# Fitting an antibody to an arginine-rich face of ribosome-binding factor A

An arginine on a helix near the target's N-terminus sat in the middle of this site, with both antibody chains closing around it. The target was ribosome-binding factor A from an unclassified Chloroflexota bacterium, and the binder was an antibody Fv. All structures here were modeled, and every binding verdict is a prediction drawn from those models, not a measurement.

Target: MPSVARALRLAERIRQEIADLMLRDLADPRFQGLSVTDVRVDREFAFADVYVSAVEANEDRREEMLKALEGARGHVRHELAARIPLRTFPQVRFHWDPTPERAERLESLIDQLKDAGQGTRPAEKNG

Starting Fv: VH: EVQLVESGGGLVQPGGSLRLSCAASGFRIRYYFMHWVRQAPGKGLEWVAYIFAYLSETSYADSVKGRFTISADTSKNTAYLQMNSLRAEDTAVYYCARSNNALGEDLGYWGQGTLVTVSS VL: DIQMTQSPSSLSASVGDRVTITCRASQSIGNNLAWYQQKPGKAPKLLIYSASSLQSGVPSRFSGSRSGTDFTLTISSLQPEDFATYYCQQFSYDSGYYTFGQGTKVEIK

Modelled complex:
Amino acid sequence: MPSVARALRLAERIRQEIADLMLRDLADPRFQGLSVTDVRVDREFAFADVYVSAVEANEDRREEMLKALEGARGHVRHELAARIPLRTFPQVRFHWDPTPERAERLESLIDQLKDAGQGTRPAEKNG
Amino acid sequence: EVQLVESGGGLVQPGGSLRLSCAASGFRIRYYFMHWVRQAPGKGLEWVAYIFAYLSETSYADSVKGRFTISADTSKNTAYLQMNSLRAEDTAVYYCARSNNALGEDLGYWGQGTLVTVSS
Amino acid sequence: DIQMTQSPSSLSASVGDRVTITCRASQSIGNNLAWYQQKPGKAPKLLIYSASSLQSGVPSRFSGSRSGTDFTLTISSLQPEDFATYYCQQFSYDSGYYTFGQGTKVEIK
């Protein structure tokens, strides 16, 4: 049975691997300027919720980027599953991080987890 | 500077108990997966257990489940391995280890080990 | 349980030789594999993580690669300080278990 601690480890590993995919393996120019601000995985490993932002994205650019990500969801999941050893890999869902304060807060909590062991609250979907 | 110092090893009879300590400095153990890995004389490495104190998560190798308990005292920045019902095959050098990053799957930092000998 | 099988168990080599050590996983482990070096009387030292990423401070003559469930540690030109025992290691998110290979001893020819 997956655990909260292992879900946190998995979420961090997915965050690292998606960042690597965007830099090296995904050549789609619509992904340029994207960064992953947070990844949350439920305890059952059913869903990986990936939050993204971009420095210079206006509303039209955000919609374009999110549409491109949704179109690439199956490919991204496939590439992640090849890199991350799970019996069943979670479904990947993309979200635009709608506020700088939220993204800034989540990054701070993740950094605290990495440096001092405090993490963001697990992203739980009732299901 | 990250440092891990194991202590508490020694000679113990079969069926006996021993508690190992891993004193950590340069970081707060509460926020890292802390591990014990052992190596029997002339043999390879065997992972024993980990603890993630922040969420009270533990994991144990099958060979030690029910006999060993890993714990942490975050106020003393020290991890422990309580070993009960010791057997001759538990004779090993016991290493304390930590990942490079808080959630990493690697073992980037190691202590120098403490010897446990289980013999009559 | 995931088994990690290293080969060879030991090898003899000369300074300057290219050395290749293989670790095979009993099932897919993705890139979740690390390599360690251990010298007699010393703690293990991390060389490679995530199958191919070089740990900081490790000489570039060490490299790791993956082909399916087969993982290779390569030392491009063996140095006197490289005579040691090498271990691979994986971690399972599903079980929470760590598993080491049985080790490969590299000796002076």

Numbering is sequential along each chain, and antibody residues are marked heavy or light. The central arginine was target R9, flanked by R6 and R13. Each mutant was compared with the parent sequence, meaning the best design up to that point.

## Heavy L55S, light N31T+S50R+G96D

Heavy L55 lay against target V4 and A5, and light N31 made a backbone hydrogen bond with target R83. Light S50 and G96 only grazed target R13 and R6, respectively. Predicted affinity increased, and this became the parent sequence.

Light R50 formed salt bridges with target E17 and D20 and hydrogen-bonded to Q16, despite lying against the like-charged R13. Light T31 added hydrogen bonds to target R13 and the R83 backbone, light D96 met R6, and heavy S55 kept only V4. The pose shifted, costing backbone bonds to target K114 and A82. The salt bridges plausibly helped, but four changes arrived together.

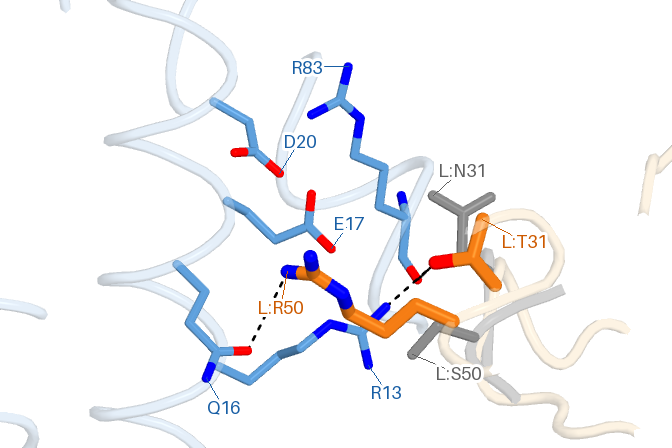
Light N31T+S50R near target R13, Q16, E17, D20 and R83, with old side chains gray, new ones orange and target residues blue. These views use one predicted model apiece and draw its polar contacts as dashes; the discussion ignores those that don't recur across predictions.

## Heavy F33H+Y54R+G104A, light D96N

Heavy F33 covered target A5 and R9, heavy Y54 brushed I110, the heavy G104 backbone bonded to R9, and light D96 touched R6. Computed binding went down sharply.

Heavy H33 and light N96 both hydrogen-bonded to target R9, but the A5 contact and the glycine's bond disappeared, and heavy R54 hardly engaged. The new bonds apparently could not repay those losses.

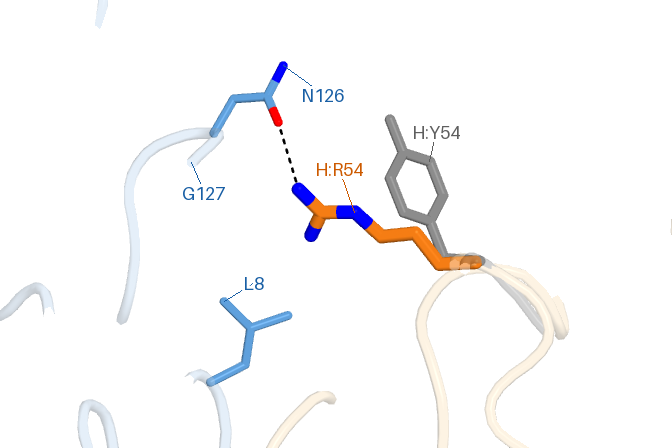
Heavy Y54R near target L8, N126 and G127, with the old binder overlaid on the new pose.

## Heavy Y31R+Y50R, light F91I

Heavy Y31 had no stable contact, heavy Y50 skimmed target R9, and light F91 rested on it. Predicted affinity was essentially unchanged, so the parent sequence stayed.

Heavy R31 remained unengaged, heavy R50 put a positive charge beside target R9, and light I91 drew away from it. Hydrogen bonds to target R9 and Q16 also vanished. The contacts do not explain why this cost so little.

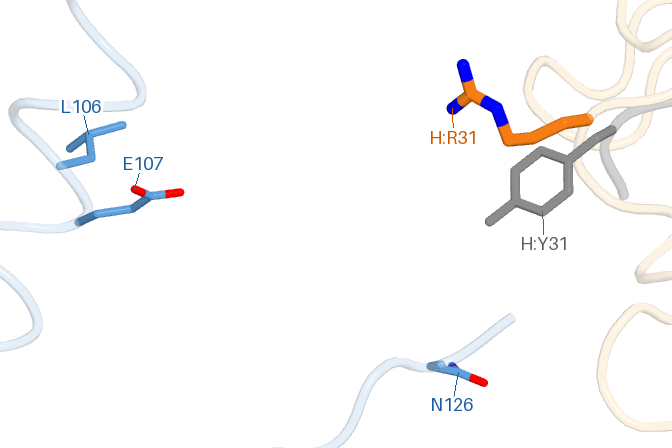
Heavy Y31R near target L106, E107 and N126.

## Heavy Y31F, light I29K+R50G

Heavy Y31 was free of lasting contacts, light I29 grazed target R83 and P85, and light R50 bridged to E17 and D20. The predicted effect was strongly negative.

No reliable complex emerged. Glycine cannot replace those salt bridges, and a lysine near target R83 may have added repulsion.

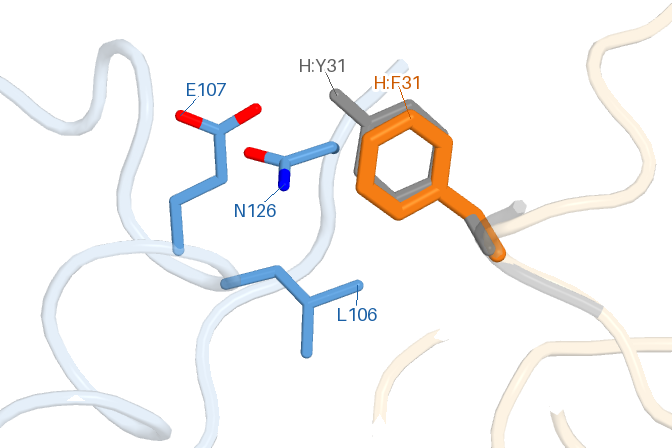
Heavy Y31F overlaid on the earlier pose, near target L106, E107 and N126.

## Light Y93F

Light Y93 sat among target R9, L10, R13, I84 and L86, its backbone bonded to R6. The mutant was predicted to bind more tightly and became the parent sequence.

Light F93 kept the same partners in a shifted pose, so contacts alone do not explain the gain. Burying a hydroxyl without a hydrogen-bond partner is costly, and this largely nonpolar pocket probably preferred the bare ring.

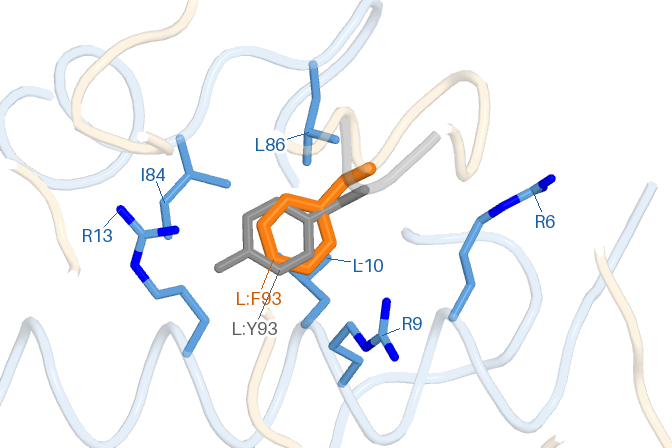
Light Y93F among target R6, R9, L10, R13, I84 and L86.

## Heavy F27W+E57I, light F93S+S95V

Heavy F27 made no steady contact, while heavy E57 hydrogen-bonded to target S3 and the backbone of V4 and A5. Light F93 filled its pocket, and light S95 brushed target R6. Predicted affinity decreased steeply.

The model could not place the antibody with confidence. Serine would leave the pocket mostly empty, and an isoleucine side chain cannot hydrogen-bond; either could have mattered.

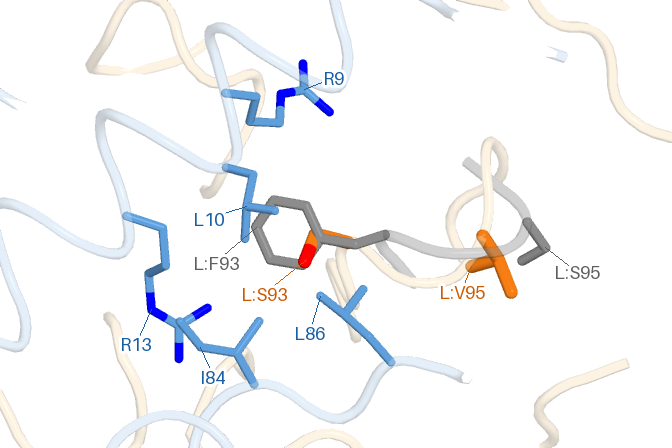
Light F93S+S95V overlaid on the earlier pose, near target R9, L10, R13, I84 and L86.

## Heavy F33H, light D94Y+S95Y

Heavy F33 lay over target A5 and R9. Light D94 touched target L86 and bonded to the R87 backbone, while light S95 just reached R6. Computed binding fell a long way.

The docking was too uncertain to read. Two tyrosines may have crowded the loop, though heavy F33H had also appeared in an earlier large predicted loss.

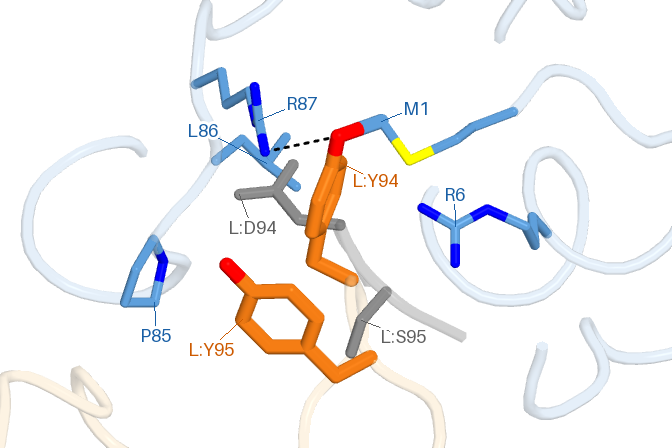
Light D94Y+S95Y near target M1, R6, P85, L86 and R87.

## Light R50S

Light R50 contacted target R13, Q16, E17 and D20. With this lone reversion, the antibody was predicted to bind more weakly.

Serine only skimmed target R13 and E17. The pose moved, bringing heavy Y31 onto target L106 and heavy Y54 onto I110, without making up the difference. This isolated the arginine's value, which likely came from reaching the acidic pair.

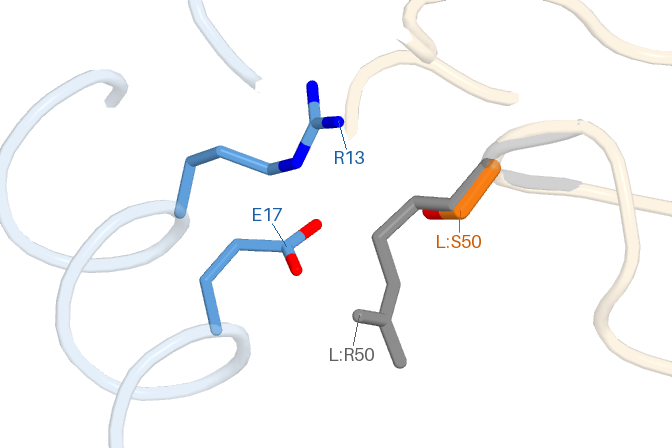
Light R50S near target R13 and E17, with the old binder overlaid on the new pose.

## Heavy F33W+E57M+L103R, light R50L

Heavy F33 contacted target A5 and R9, heavy E57 held S3 through A5, and heavy L103 leaned on L8 and E12. Light R50 supplied its salt bridges. Predicted affinity dropped heavily.

No trustworthy pose was found. Polar anchors on both chains had become hydrophobic, a likely cause, although the added bulk and charge could also have hurt.

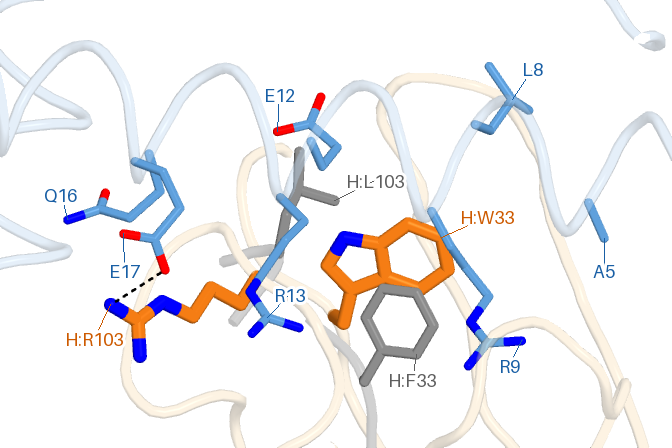
Heavy F33W+L103R near target A5, L8, R9, E12, R13, Q16 and E17.

## Light T31Y+N32R+R50L+D94I

Light T31 hydrogen-bonded to target R13 and R83, light N32 to R13, and light D94 to the R87 backbone. Light R50 paired with target E17 and D20. The predicted effect was large and negative.

The binding mode was unresolved. These changes probably dismantled much of the light chain's polar network while placing another positive charge beside target R13.

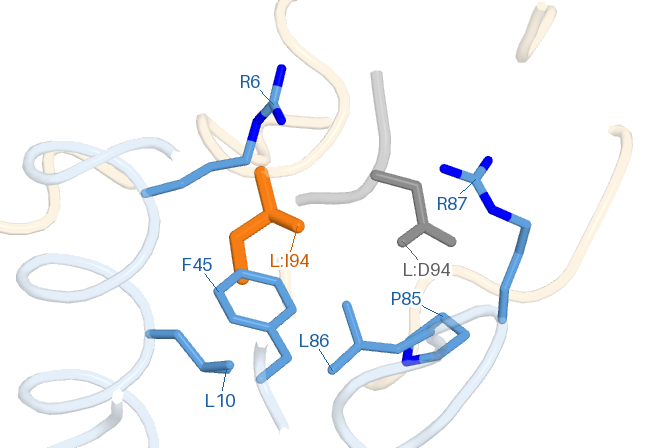
Light D94I overlaid on the earlier pose, near target R6, L10, F45, P85, L86 and R87.

## Heavy L103F, light R50S+F93Y

Heavy L103 touched target L8 and E12, light R50 held the acidic pair, and light F93 occupied the pocket. This mutant was predicted to bind far more weakly.

Heavy F103 retained only target L8, light S50 lost the salt bridges, and light Y93 kept the pocket contacts. Light T31 gained a bond to target R13, but contacts with V4 slipped away. Both light changes restored residues that had fared worse in single comparisons, so the heavy change need not have been responsible.

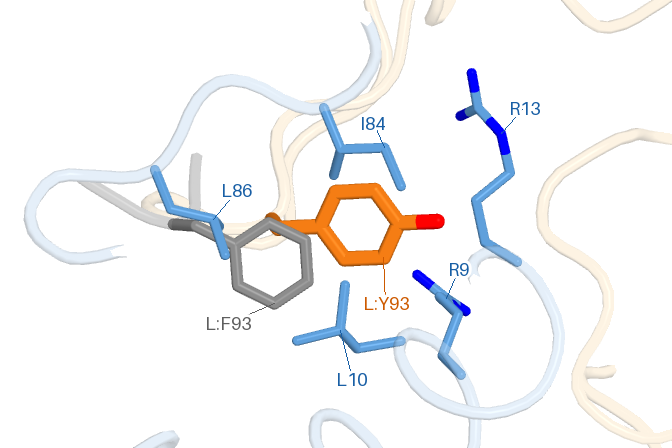
Light F93Y among target R9, L10, R13, I84 and L86.

## Heavy Y32F+E105S, light S28A+D94S

Heavy Y32 had no lasting contact, and heavy E105 touched target R9 and formed a salt bridge with R13. Light S28 grazed target P85, and light D94 engaged L86 and R87. Computed binding held about level, and the changes were not kept.

Heavy F32 and light A28 stayed peripheral, and heavy S105 gave up the salt bridge. The light S94 backbone bonded to target R6 instead, and heavy Y50 settled against R9, perhaps offsetting the losses.

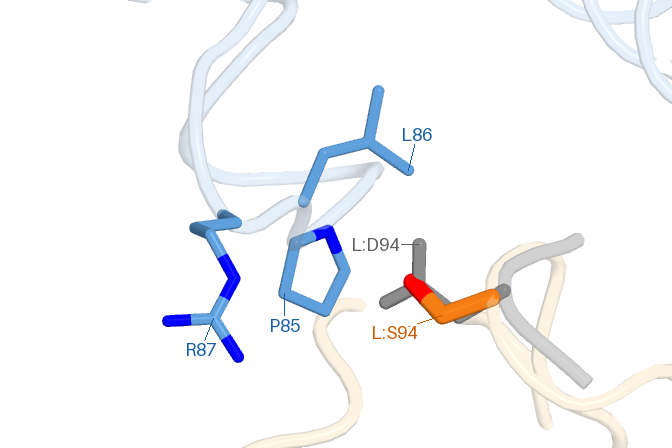
Light D94S near target P85, L86 and R87.

## Heavy E57D, light D94E+S95T

Heavy E57 bonded to target S3 and the V4 and A5 backbone. Light D94 touched target L86 and the R87 backbone, and light S95 brushed R6. Computed binding went up, making this the parent sequence.

In a shifted pose, light E94 gained a salt bridge with target R87 and a backbone bond to R6. Heavy D57 lost the hydrogen bond to target S3 but kept the backbone bonds, and light T95 made no steady contact. Glutamate's extra reach is a plausible explanation, though it was never tested alone.

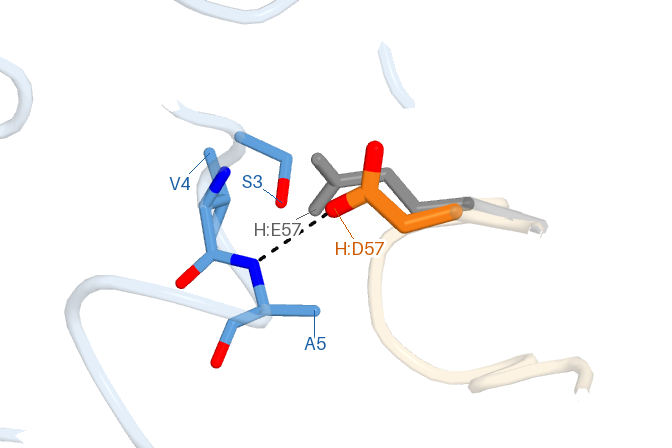
Heavy E57D near target S3, V4 and A5, with the old binder overlaid on the new pose.

## Heavy S55N, light R50Y+F93Y

Heavy S55 touched target V4, light R50 bridged to E17 and D20, and light F93 lay against R9, L10, R13 and I84. Predicted affinity decreased markedly.

The model gave no dependable arrangement. Losing the charge while returning a hydroxyl to the pocket likely compounded two penalties.

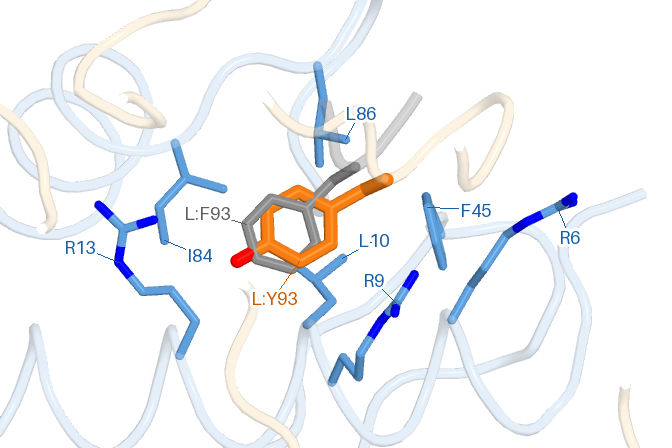
Light F93Y near target R6, R9, L10, R13, F45, I84 and L86.

## Heavy S56G, light R50S+F91Y+E94D

Heavy S56 had no persistent contact, and light F91 rested on target R9. Light R50 formed salt bridges with target E17 and D20, as light E94 did with R87. Computed binding went down severely.

The complex could not be modeled confidently. Shortening both charged side chains probably broke those pairings.

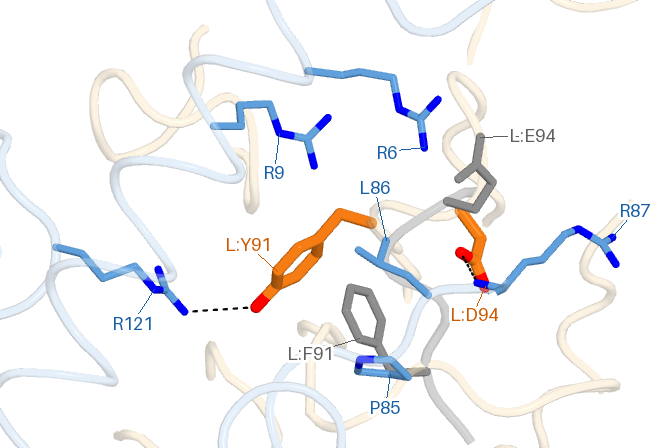
Light F91Y+E94D near target R6, R9, P85, L86, R87 and R121.

## Heavy R28Y+S55G, light Y98T

Heavy R28 had no regular partner, heavy S55 touched target V4, and light Y98 hydrogen-bonded to R9. The predicted effect was very negative.

The pose shifted, with heavy Y28 bonding to the backbone of target Q118 and G119, and light D96 forming a salt bridge with R6. Heavy G55 and light T98 lost contact, however, and heavy D57 traded its backbone bonds for one to target S3. The gains apparently could not replace the hold on target R9 and the start of the helix.

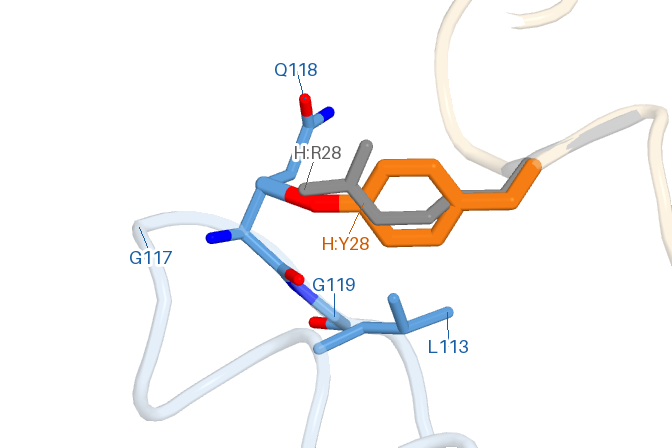
Heavy R28Y near target L113, G117, Q118 and G119, with the old binder overlaid on the new pose.

## What the predictions favor

The best design carried heavy L55S+E57D and light N31T+S50R+Y93F+D94E+S95T+G96D. It was predicted to bind far more tightly than the starting Fv, with a moderately confident interface.

Final Fv: VH: EVQLVESGGGLVQPGGSLRLSCAASGFRIRYYFMHWVRQAPGKGLEWVAYIFAYSSDTSYADSVKGRFTISADTSKNTAYLQMNSLRAEDTAVYYCARSNNALGEDLGYWGQGTLVTVSS VL: DIQMTQSPSSLSASVGDRVTITCRASQSIGTNLAWYQQKPGKAPKLLIYRASSLQSGVPSRFSGSRSGTDFTLTISSLQPEDFATYYCQQFSFETDYYTFGQGTKVEIK

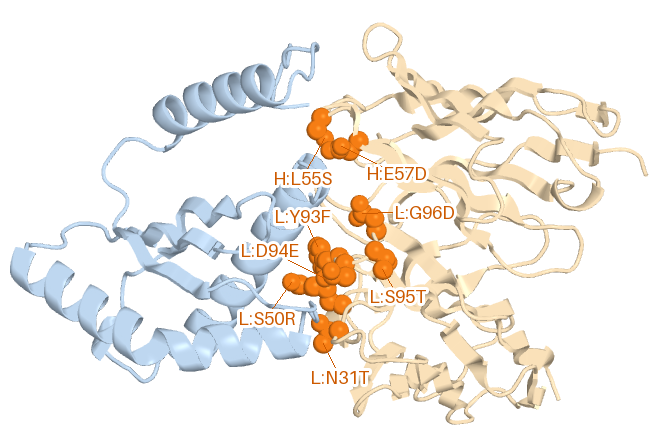
The final complex, with the target pale blue, the binder pale orange and side chains that differ from the start as orange spheres.

Single changes gave the firmest lessons. The predictions favored arginine over serine at light 50, reaching target E17 and D20, and phenylalanine over tyrosine at light 93, against target L10 and I84.

The remaining preferences came from combined changes and are less certain. They pointed to glutamate at light 94 for target R87, small polar residues at light 31 and 32 for R13 and R83, and an acid at heavy 57 for the V4 and A5 backbone. Around target R9, they favored keeping the ring of heavy F33 and the hydrogen bonds from heavy G104 and light Y98. Light F91 and heavy E105 appeared more negotiable.

The predictions argued against removing the charge at light 50, putting a hydroxyl in the pocket, swapping polar anchors for hydrophobic residues, or trading central contacts for ones on the target's tail.